The target is a DUF6673 domain-containing protein from Eubacteriales Family XIII. Incertae Sedis, and the sequence shown may be one domain of it. The site is a helical surface that mixes aromatic and aliphatic side chains with acidic and other polar ones. The binder is a 125-residue nanobody (VHH), numbered sequentially rather than by an antibody scheme. All structures and effects here are predicted, and none comes from a binding measurement.

Target sequence: MKNITIGKETFPFDAADLAARKKYCDALDQYIEAAKPIDAKYEASDKKQRDLLEQFEGICREAYAFIDKMFGEGAAIRALGENYNIDACIGAFETLNVAINEHDNNLIEKLPKKVK

Starting binder sequence: QVQLQESGGGLVQAGGSLRLSCAASGRTSRIFIMGWFRKAPGKEREFVAAINLLNDSTYYADSVKGRFAFSRDNAKNTVYLQMNSLKPEDTAVYYCVATRLLMTSVRDPELYDYWGQGTQVTVSS

Backbone model:
């Protein structure tokens, strides 16, 4: 069983499993769509320190939702705790991205260069 | 600890095309957004285009929409900007940019941690 570690939790994740990849793509699409109004609100604001903090809080909330979509309800709190940390949220995306890219780069290097 | 190297700039007549390349090297695992800004003499830096490397979402300045397009290498360490229907107003130094942040505020130059040295694009009338 292939695993991935996010924060203090380890979850099953196999970058070669197409169902897992579809779940990742869907969760990521939902994160991006949810982040747009949060980012737009900040861009329309006076950009004071409190506006930035509100943006970061919204981004962390949506990162937690992304982790829960990937690994089940409550996964983000188990992995990262109840207190938001923007660097920890970014780290979760990095960990998944690295696992996927490492798998895909190994696969692409073993395939014929010409697809057609 | 990430280096960005642009190439593909040059001199072209109005209506022509150029393809810019940006290769990222070093510790690229946390680079989620790559893009381009440009600086023309007498003007402030201007957002041109960006791509989210996780899902290939693209963003363009209004002045380049329909004329410029992203693509990238399968290895995902190199992005390309195809620039078509070039105008004299596109003359500038083009800077490749990258950031570790995963946000959609891609037009803000403060988002970007890493900047290339720039490549000159000159469009003659």
């Amino acid at each position: 069983m292939k695993n991935i570690t996010i924060g203090k939790e380890t979850f099953p994740f196999d970058a070669a499993d197409l169902a897992a990849r579809k779940k990742y793509c869907d969760a990521l699409d939902q994160y991006i769509e949810a982040a747009k109004p949060i980012d737009a609100k900040y861009e329309a604001s006076d950009k004071k320190q409190r506006d930035l903090l509100e943006q970061f809080e919204g981004i962390c909330r949506e990162a937690y939702a992304f982790i829960d979509k990937m690994f089940g309800e409550g996964a983000a709190i188990r992995a990262l705790g109840e207190n938001y940390n923007i660097d920890a949220c970014i780290g979760a995306f990095e960990t998944l991205n690295v696992a996927i890219n490492e798998h895909d780069n190994n696969l692409i290097e073993k395939l014929p260069k010409k697809v057609k | 600890q990430v280096q960005l190297q642009e190439s593909g700039g040059g001199l072209v007549q109005a209506g022509g095309s150029l393809r810019l390349s940006c290769a990222a090297s070093g510790r690229t695992s946390r680079i989620f957004i790559m893009g381009w800004f440009r600086k023309a003499p007498g003007k402030e830096r201007e957002f041109v285009a960006a791509i989210n490397l996780l899902n290939d979402s693209t963003y363009y300045a209004d002045s380049v929409k329909g004329r410029f397009a992203f693509s990238r290498d399968n290895a995902k360490n190199t992005v390309y900007l195809q620039m078509n229907s070039l105008k004299p107003e596109d003359t500038a130094v083009y800077y490749c940019v990258a950031t570790r942040l995963l946000m959609t505020s891609v037009r803000d130059p403060e988002l970007y941690d890493y900047w290339g040295q720039g490549t000159q694009v000159t469009v003659s009338s």

In the starting model, the binder's CDR1 lies against target I90, F93 and E94, and CDR2 touches L28 and N97. CDR3 reaches Y31, D39, E43, F56 and F93. Each trial mutates the incumbent, the best binder so far, and is compared with it.

## Trial 1: F32L

Binder F32, in CDR1, packs against target F93 and E94. F32L is predicted to make the nanobody bind much worse. The leucine only grazes target I90, F93, E94 and N97. Binder S29 also loses its hydrogen bond to E94, and binder M103 its packing against F56. Leucine is still hydrophobic, so the site probably needs the reach and flat face of the ring. F32 stays.

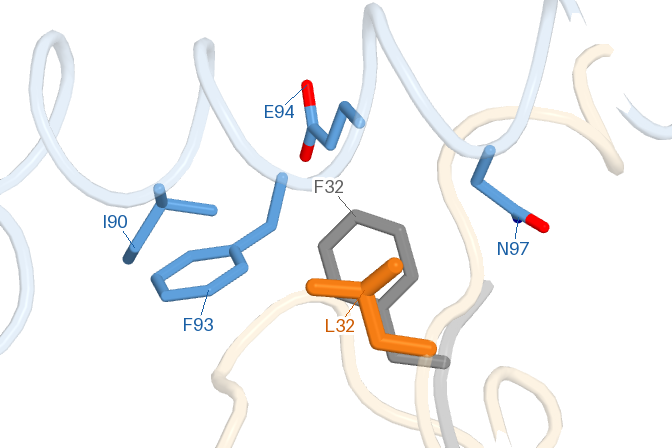
F32L near target I90, F93, E94 and N97, with the old side chain gray, the new one orange and target residues blue. Here and below, any dashes link polar atoms that lie close in one sampled model; some don't hold up in repeat predictions, and the text doesn't count them.

## Trial 2: R30Q+F32I+Y59I+S105K

In CDR1, R30 packs against target I90 and E94 and forms a salt bridge with E94, while F32 rests on F93 and E94. Binder Y59 in CDR2 has no stable contact, and S105 in CDR3 touches target E43. With these mutations, the binder appears in the prediction to bind far less tightly. No reliable pose emerges, so new contacts cannot be described. Losing the F32 ring may contribute, as in trial 1, but no mutation is isolated. The set is discarded.

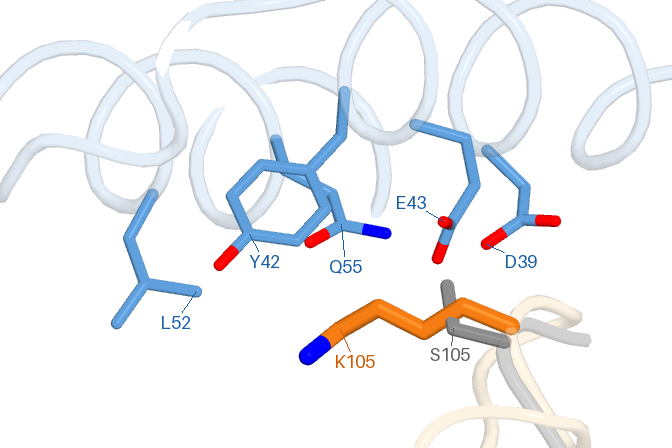
S105K with target D39, Y42, E43, L52 and Q55.

## Trial 3: M103Y

M103, in CDR3, packs against target F56. When M103Y is introduced into the incumbent, predicted binding is weakened. The tyrosine touches more of the target, covering Q55, F56 and I59. However, binder L102 loses its backbone hydrogen bond to Y31, and binder T104 loses its hydrogen bonds to D39. The rigid ring probably shifts its neighbors, gaining packing at the expense of well-placed polar contacts. Methionine is retained.

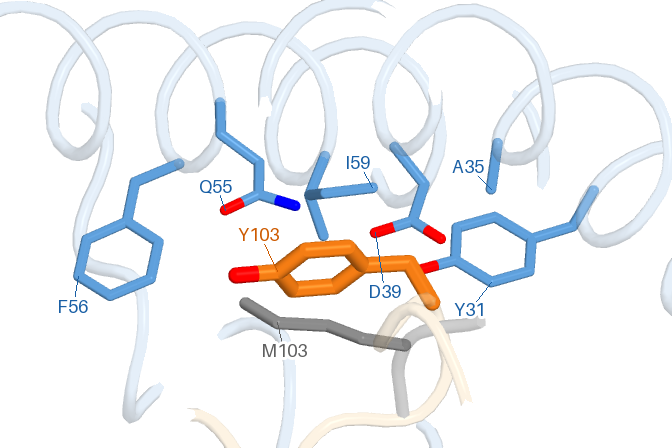
M103Y with target Y31, A35, D39, Q55, F56 and I59.

## Trial 4: R30N+D56G+R107K+L111F

Of these binder residues, only R30 holds steady contacts, namely its packing on target I90 and E94 and its salt bridge to E94. D56 lies in CDR2, and R107 and L111 in CDR3. The combination is predicted to make the nanobody bind better.

N30 still packs against E94 but gives up the salt bridge, and the other new residues remain without stable contacts. Elsewhere, binder R100 gains a salt bridge to target D87. That pairing may help, as may removing the negative charge of D56 when the site is rich in acids, but no single mutation can be credited. All four are carried forward.

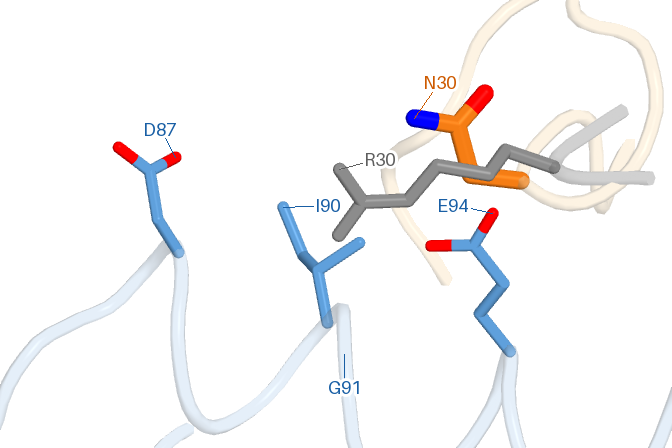
R30N with target D87, I90, G91 and E94.

## Trial 5: L101M

L101, in CDR3, only brushes target F56 and I90. With L101M, the modelled binder appears to hold the target less tightly. The methionine does pack against F56, so the contacts do not explain the loss. One possibility is that branched leucine supports the loop better than a flexible chain does. L101 stays.

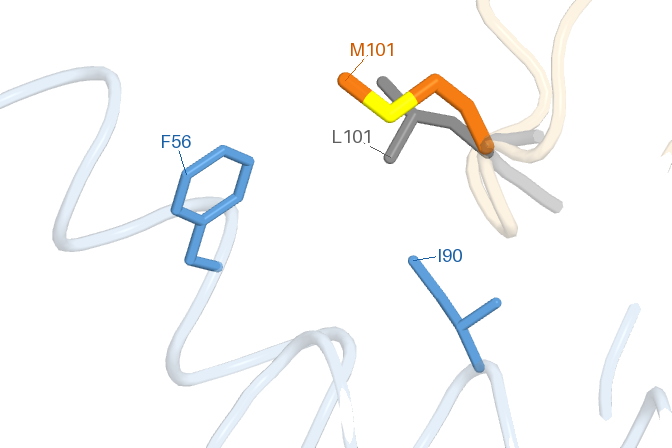
L101M with target F56 and I90.

## Trial 6: F32G+L102A+T104V+D108N

Binder F32 now packs against target I90, F93 and E94. In CDR3, L102 packs against Y31, I32 and F93, with a backbone hydrogen bond to Y31. T104 touches K36 and bonds to D39 through both side chain and backbone. Binder D108 lies near the like-charged E43 and forms a salt bridge with target K47. When these mutations enter the incumbent, predicted binding is greatly weakened.

G32 has no stable contact. A102 keeps the backbone bond but packs only against F93. V104, lacking a hydroxyl, touches A35 and no longer bonds to D39, while N108 merely skims Y42, E43 and K47. Binder L54 loses its contact with N97. New packing by binder R100 on I90, and by F111 on Q55 and F56, does not compensate. The combined loss of hydrophobic bulk and hydrogen bonds is the likely cause, and the set is dropped.

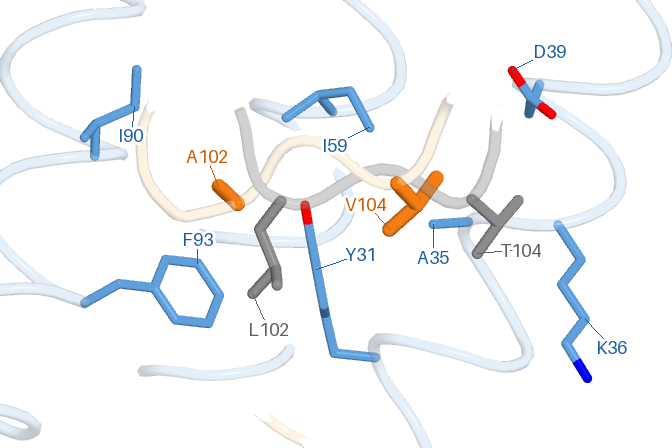
L102A+T104V with target Y31, A35, K36, D39, I59, I90 and F93.

## Trial 7: P109R

P109, in CDR3, has no persistent contact with the target. P109R is predicted to make the nanobody bind better. The arginine has no such contact either, but binder R100 gains packing on target I90. Binder S105 gains packing on D39 while losing a hydrogen bond to E43. The effect seems indirect: removing proline may let the loop settle differently, and positive charge may suit the acidic surface. P109R joins the incumbent.

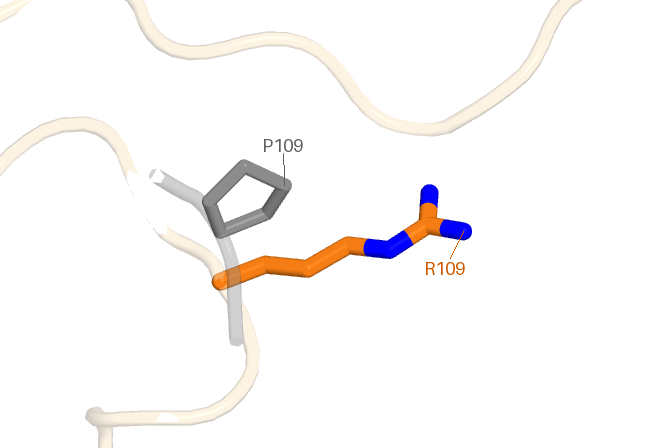
P109R, with no target residue close enough to be drawn.

## Trial 8: S29D+F32W+L102Y+S105L

S29, in CDR1, packs against and hydrogen-bonds to target E94, and makes a backbone bond to N97. Binder F32 and L102 both rest on target F93 and the residues around it. Binder S105 packs against D39 and makes a backbone bond to it. With this set, the binder is expected to bind far less tightly, and its position on the target becomes uncertain. An aspartate beside E94 could be repelled, and larger rings could crowd F93, though these effects cannot be separated. None of the mutations is kept.

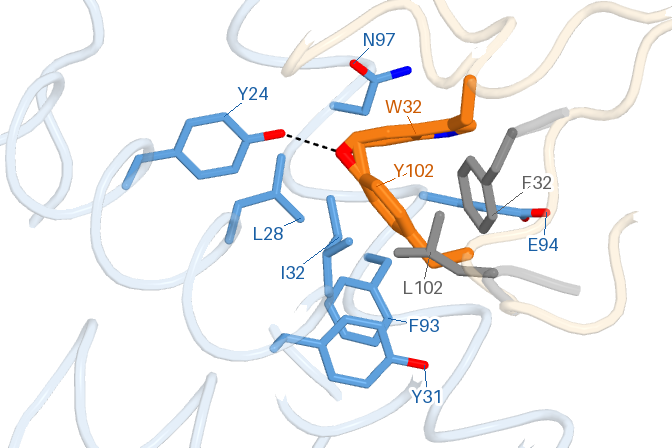
F32W+L102Y with target Y24, L28, Y31, I32, F93, E94 and N97.

## Trial 9: E110D

E110, in CDR3, lightly touches target Y42. When E110D is introduced, computed binding is weakened. The shorter acid grazes target K47 instead. Binder L101, D108 and F111 gain packing on I90, E43 and Q55, respectively, while binder L102 loses contact with target I32. Since the charge is unchanged, a shift in the loop may be responsible, though the contacts give no clear answer. E110 is retained.

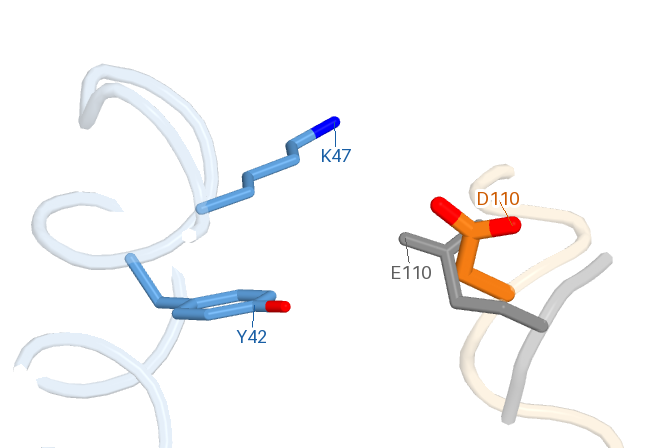
E110D with target Y42 and K47.

## Trial 10: S29N+L54Q+L102M+T104N

Binder S29 bonds to target E94 and N97, and L54 in CDR2 packs against L28 and N97. In CDR3, L102 engages Y31, I32 and F93, while T104 engages K36 and D39. These mutations are predicted to make the nanobody bind much worse, and the model finds no dependable placement for it. Contact residues change in all three loops, including a polar replacement next to hydrophobic L28, so the cause cannot be narrowed down. The incumbent stands.

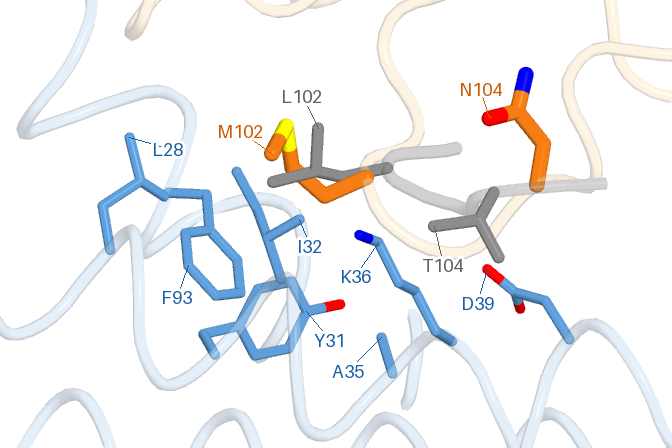
L102M+T104N with target L28, Y31, I32, A35, K36, D39 and F93.

## Trial 11: D108N

D108, in CDR3, places its negative charge close to target E43. With D108N, the binder appears in the model to bind more tightly. N108 hydrogen-bonds to E43, and binder S105 regains its own bond to that residue. Asparagine is about the size of aspartate but is neutral and can donate hydrogen bonds, so it probably turns repulsion into attraction. The same mutation appears in trial 6, where its companions presumably mask any benefit. D108N is carried forward.

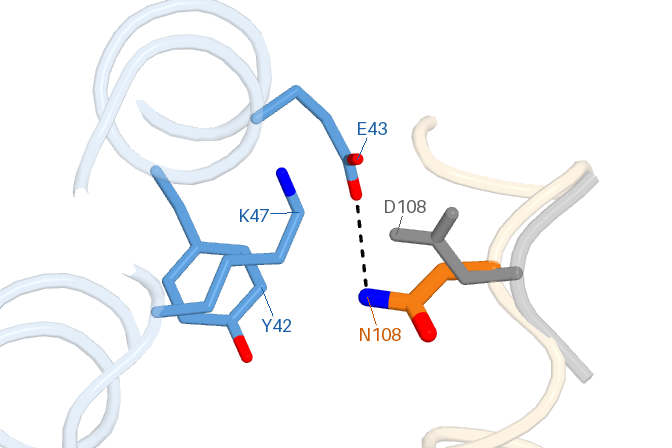
D108N with target Y42, E43 and K47.

## Trial 12: N108G

Binder N108 hydrogen-bonds to target E43. When N108G is introduced into the incumbent, predicted binding is weakened. The glycine makes no stable contact. Both residues are neutral, which suggests that the amide's hydrogen bond matters beyond simply removing the charge, although glycine may also loosen the loop. N108 stays.

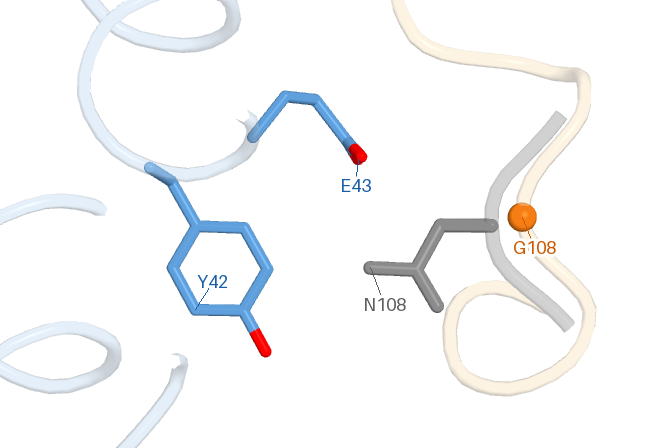
N108G with target Y42 and E43.

## Trial 13: L54F+L102M+T104I+N108G

Binder L54 packs against target L28 and N97, and L102 against Y31, I32 and F93. Binder T104 and N108 hydrogen-bond to D39 and E43, respectively. The set is predicted to make the nanobody bind much worse, leaving no trustworthy model of the complex. N108G is already unfavorable alone, and isoleucine lacks the hydroxyl that T104 offers D39. Changing both leucines may add to the loss. The set is not adopted.

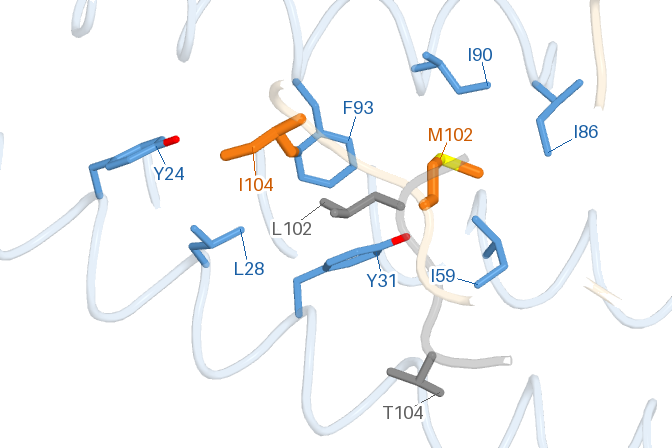
L102M+T104I with target Y24, L28, Y31, I59, I86, I90 and F93.

## Trial 14: L54I

L54, in CDR2, packs against target L28 and N97. With L54I, the binder is expected to bind far less tightly. The isoleucine keeps L28 but loses N97, and CDR1 rearranges: binder R27 loses a salt bridge to target E94, and S29 loses both its hydrogen bond and its packing there. New contacts from binder F32 to N97, R100 to E94 and L101 to I90 do not make up for this. Isoleucine is the same size as leucine but branches nearer the backbone, so shape is the likely issue. L54 is retained.

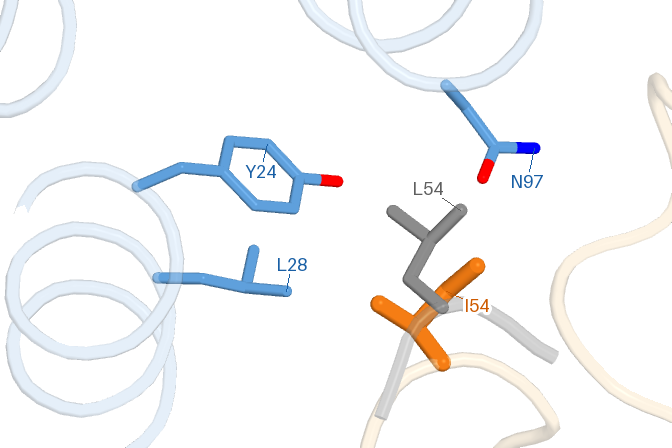
L54I with target Y24, L28 and N97.

## Trial 15: L54F+L101F+S105G+N108Y

Binder L54 rests on target L28 and N97, and L101 grazes F56, I86 and I90. Binder S105 and N108 both hydrogen-bond to E43. When this set is introduced, predicted binding is greatly weakened, and no pose can be assigned with confidence. Added rings may crowd the interface while the small donors to E43 are removed, but their separate effects are unknown. The incumbent is unchanged.

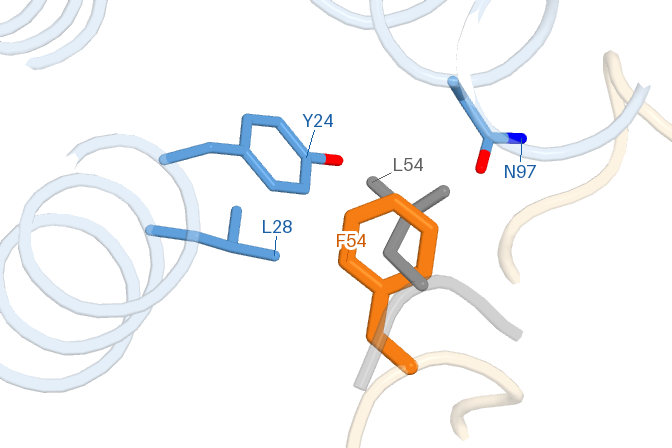
L54F with target Y24, L28 and N97.

## Trial 16: L102F

Binder L102 packs against target Y31, I32 and F93 and makes a backbone hydrogen bond to Y31. L102F is predicted to make the nanobody bind much worse. The phenylalanine keeps these contacts and adds L28, while binder S105 loses its hydrogen bond to E43. That loss alone hardly explains so large an effect, and the ring may strain the fit of CDR3. Every design that replaces L102, whether with a smaller, more flexible or aromatic residue, fares far worse, although only this one isolates the position. L102 stays.

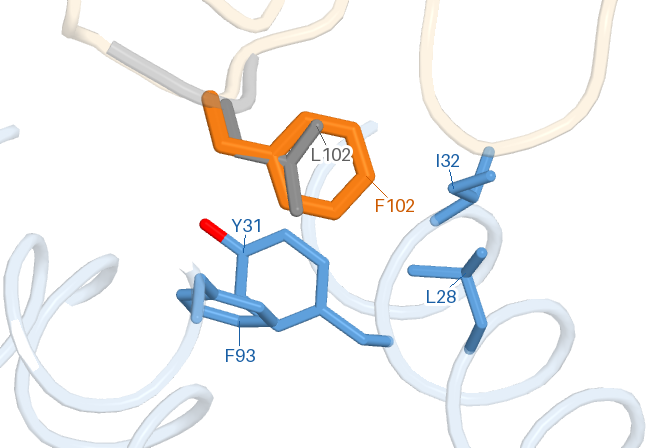
L102F with target L28, Y31, I32 and F93.

## Final design and target preferences

The best design is the incumbent from trial 11, carrying R30N+D56G+R107K+D108N+P109R+L111F. It is predicted to bind far better than the starting nanobody, and its interface is modelled with confidence.

Final binder sequence: QVQLQESGGGLVQAGGSLRLSCAASGRTSNIFIMGWFRKAPGKEREFVAAINLLNGSTYYADSVKGRFAFSRDNAKNTVYLQMNSLKPEDTAVYYCVATRLLMTSVKNREFYDYWGQGTQVTVSS

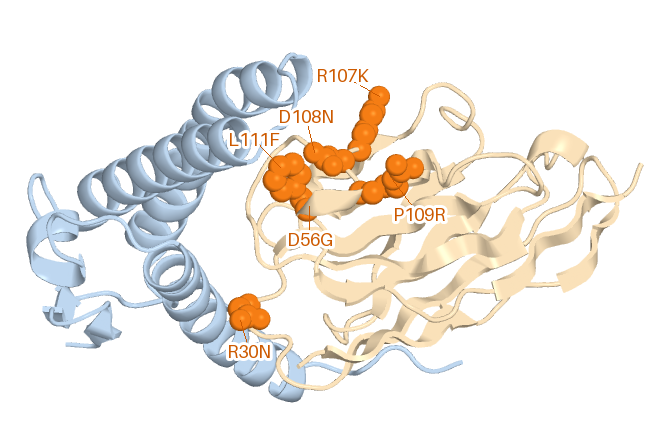
The whole final complex, with the target pale blue, the binder pale orange and side chains that differ from the start as orange spheres.

The predictions favor closely fitted hydrophobic side chains at the center of the site. These are phenylalanine at binder position 32 against target I90, F93 and E94, leucine at 54 against L28 and N97, and leucine at 102 against Y31, I32 and F93. In the rest of CDR3, L101, M103 and E110 each outperform the one substitute tried alone.

Around this center, the predictions favor hydrogen-bond donors and positive charges facing the target's acids. Binder T104 bonds to D39, S105 and N108 to E43, and S29 to E94, while R27 and R100 form salt bridges with E94 and D87. Framework K76 adds a hydrogen bond to target N101. Among these positions, only 108 is tested alone, and there a neutral amide is preferred to both an acid and glycine. Arginine is also preferred to proline at 109, despite making no steady contact.

The predictions argue against negative charge beside target E43, loss of the ring at binder position 32, branching near the backbone at 54, and aromatic rings at 102 or 103. Extra packing is no guarantee of better predicted binding, especially when it costs CDR3 its hydrogen bonds to the target.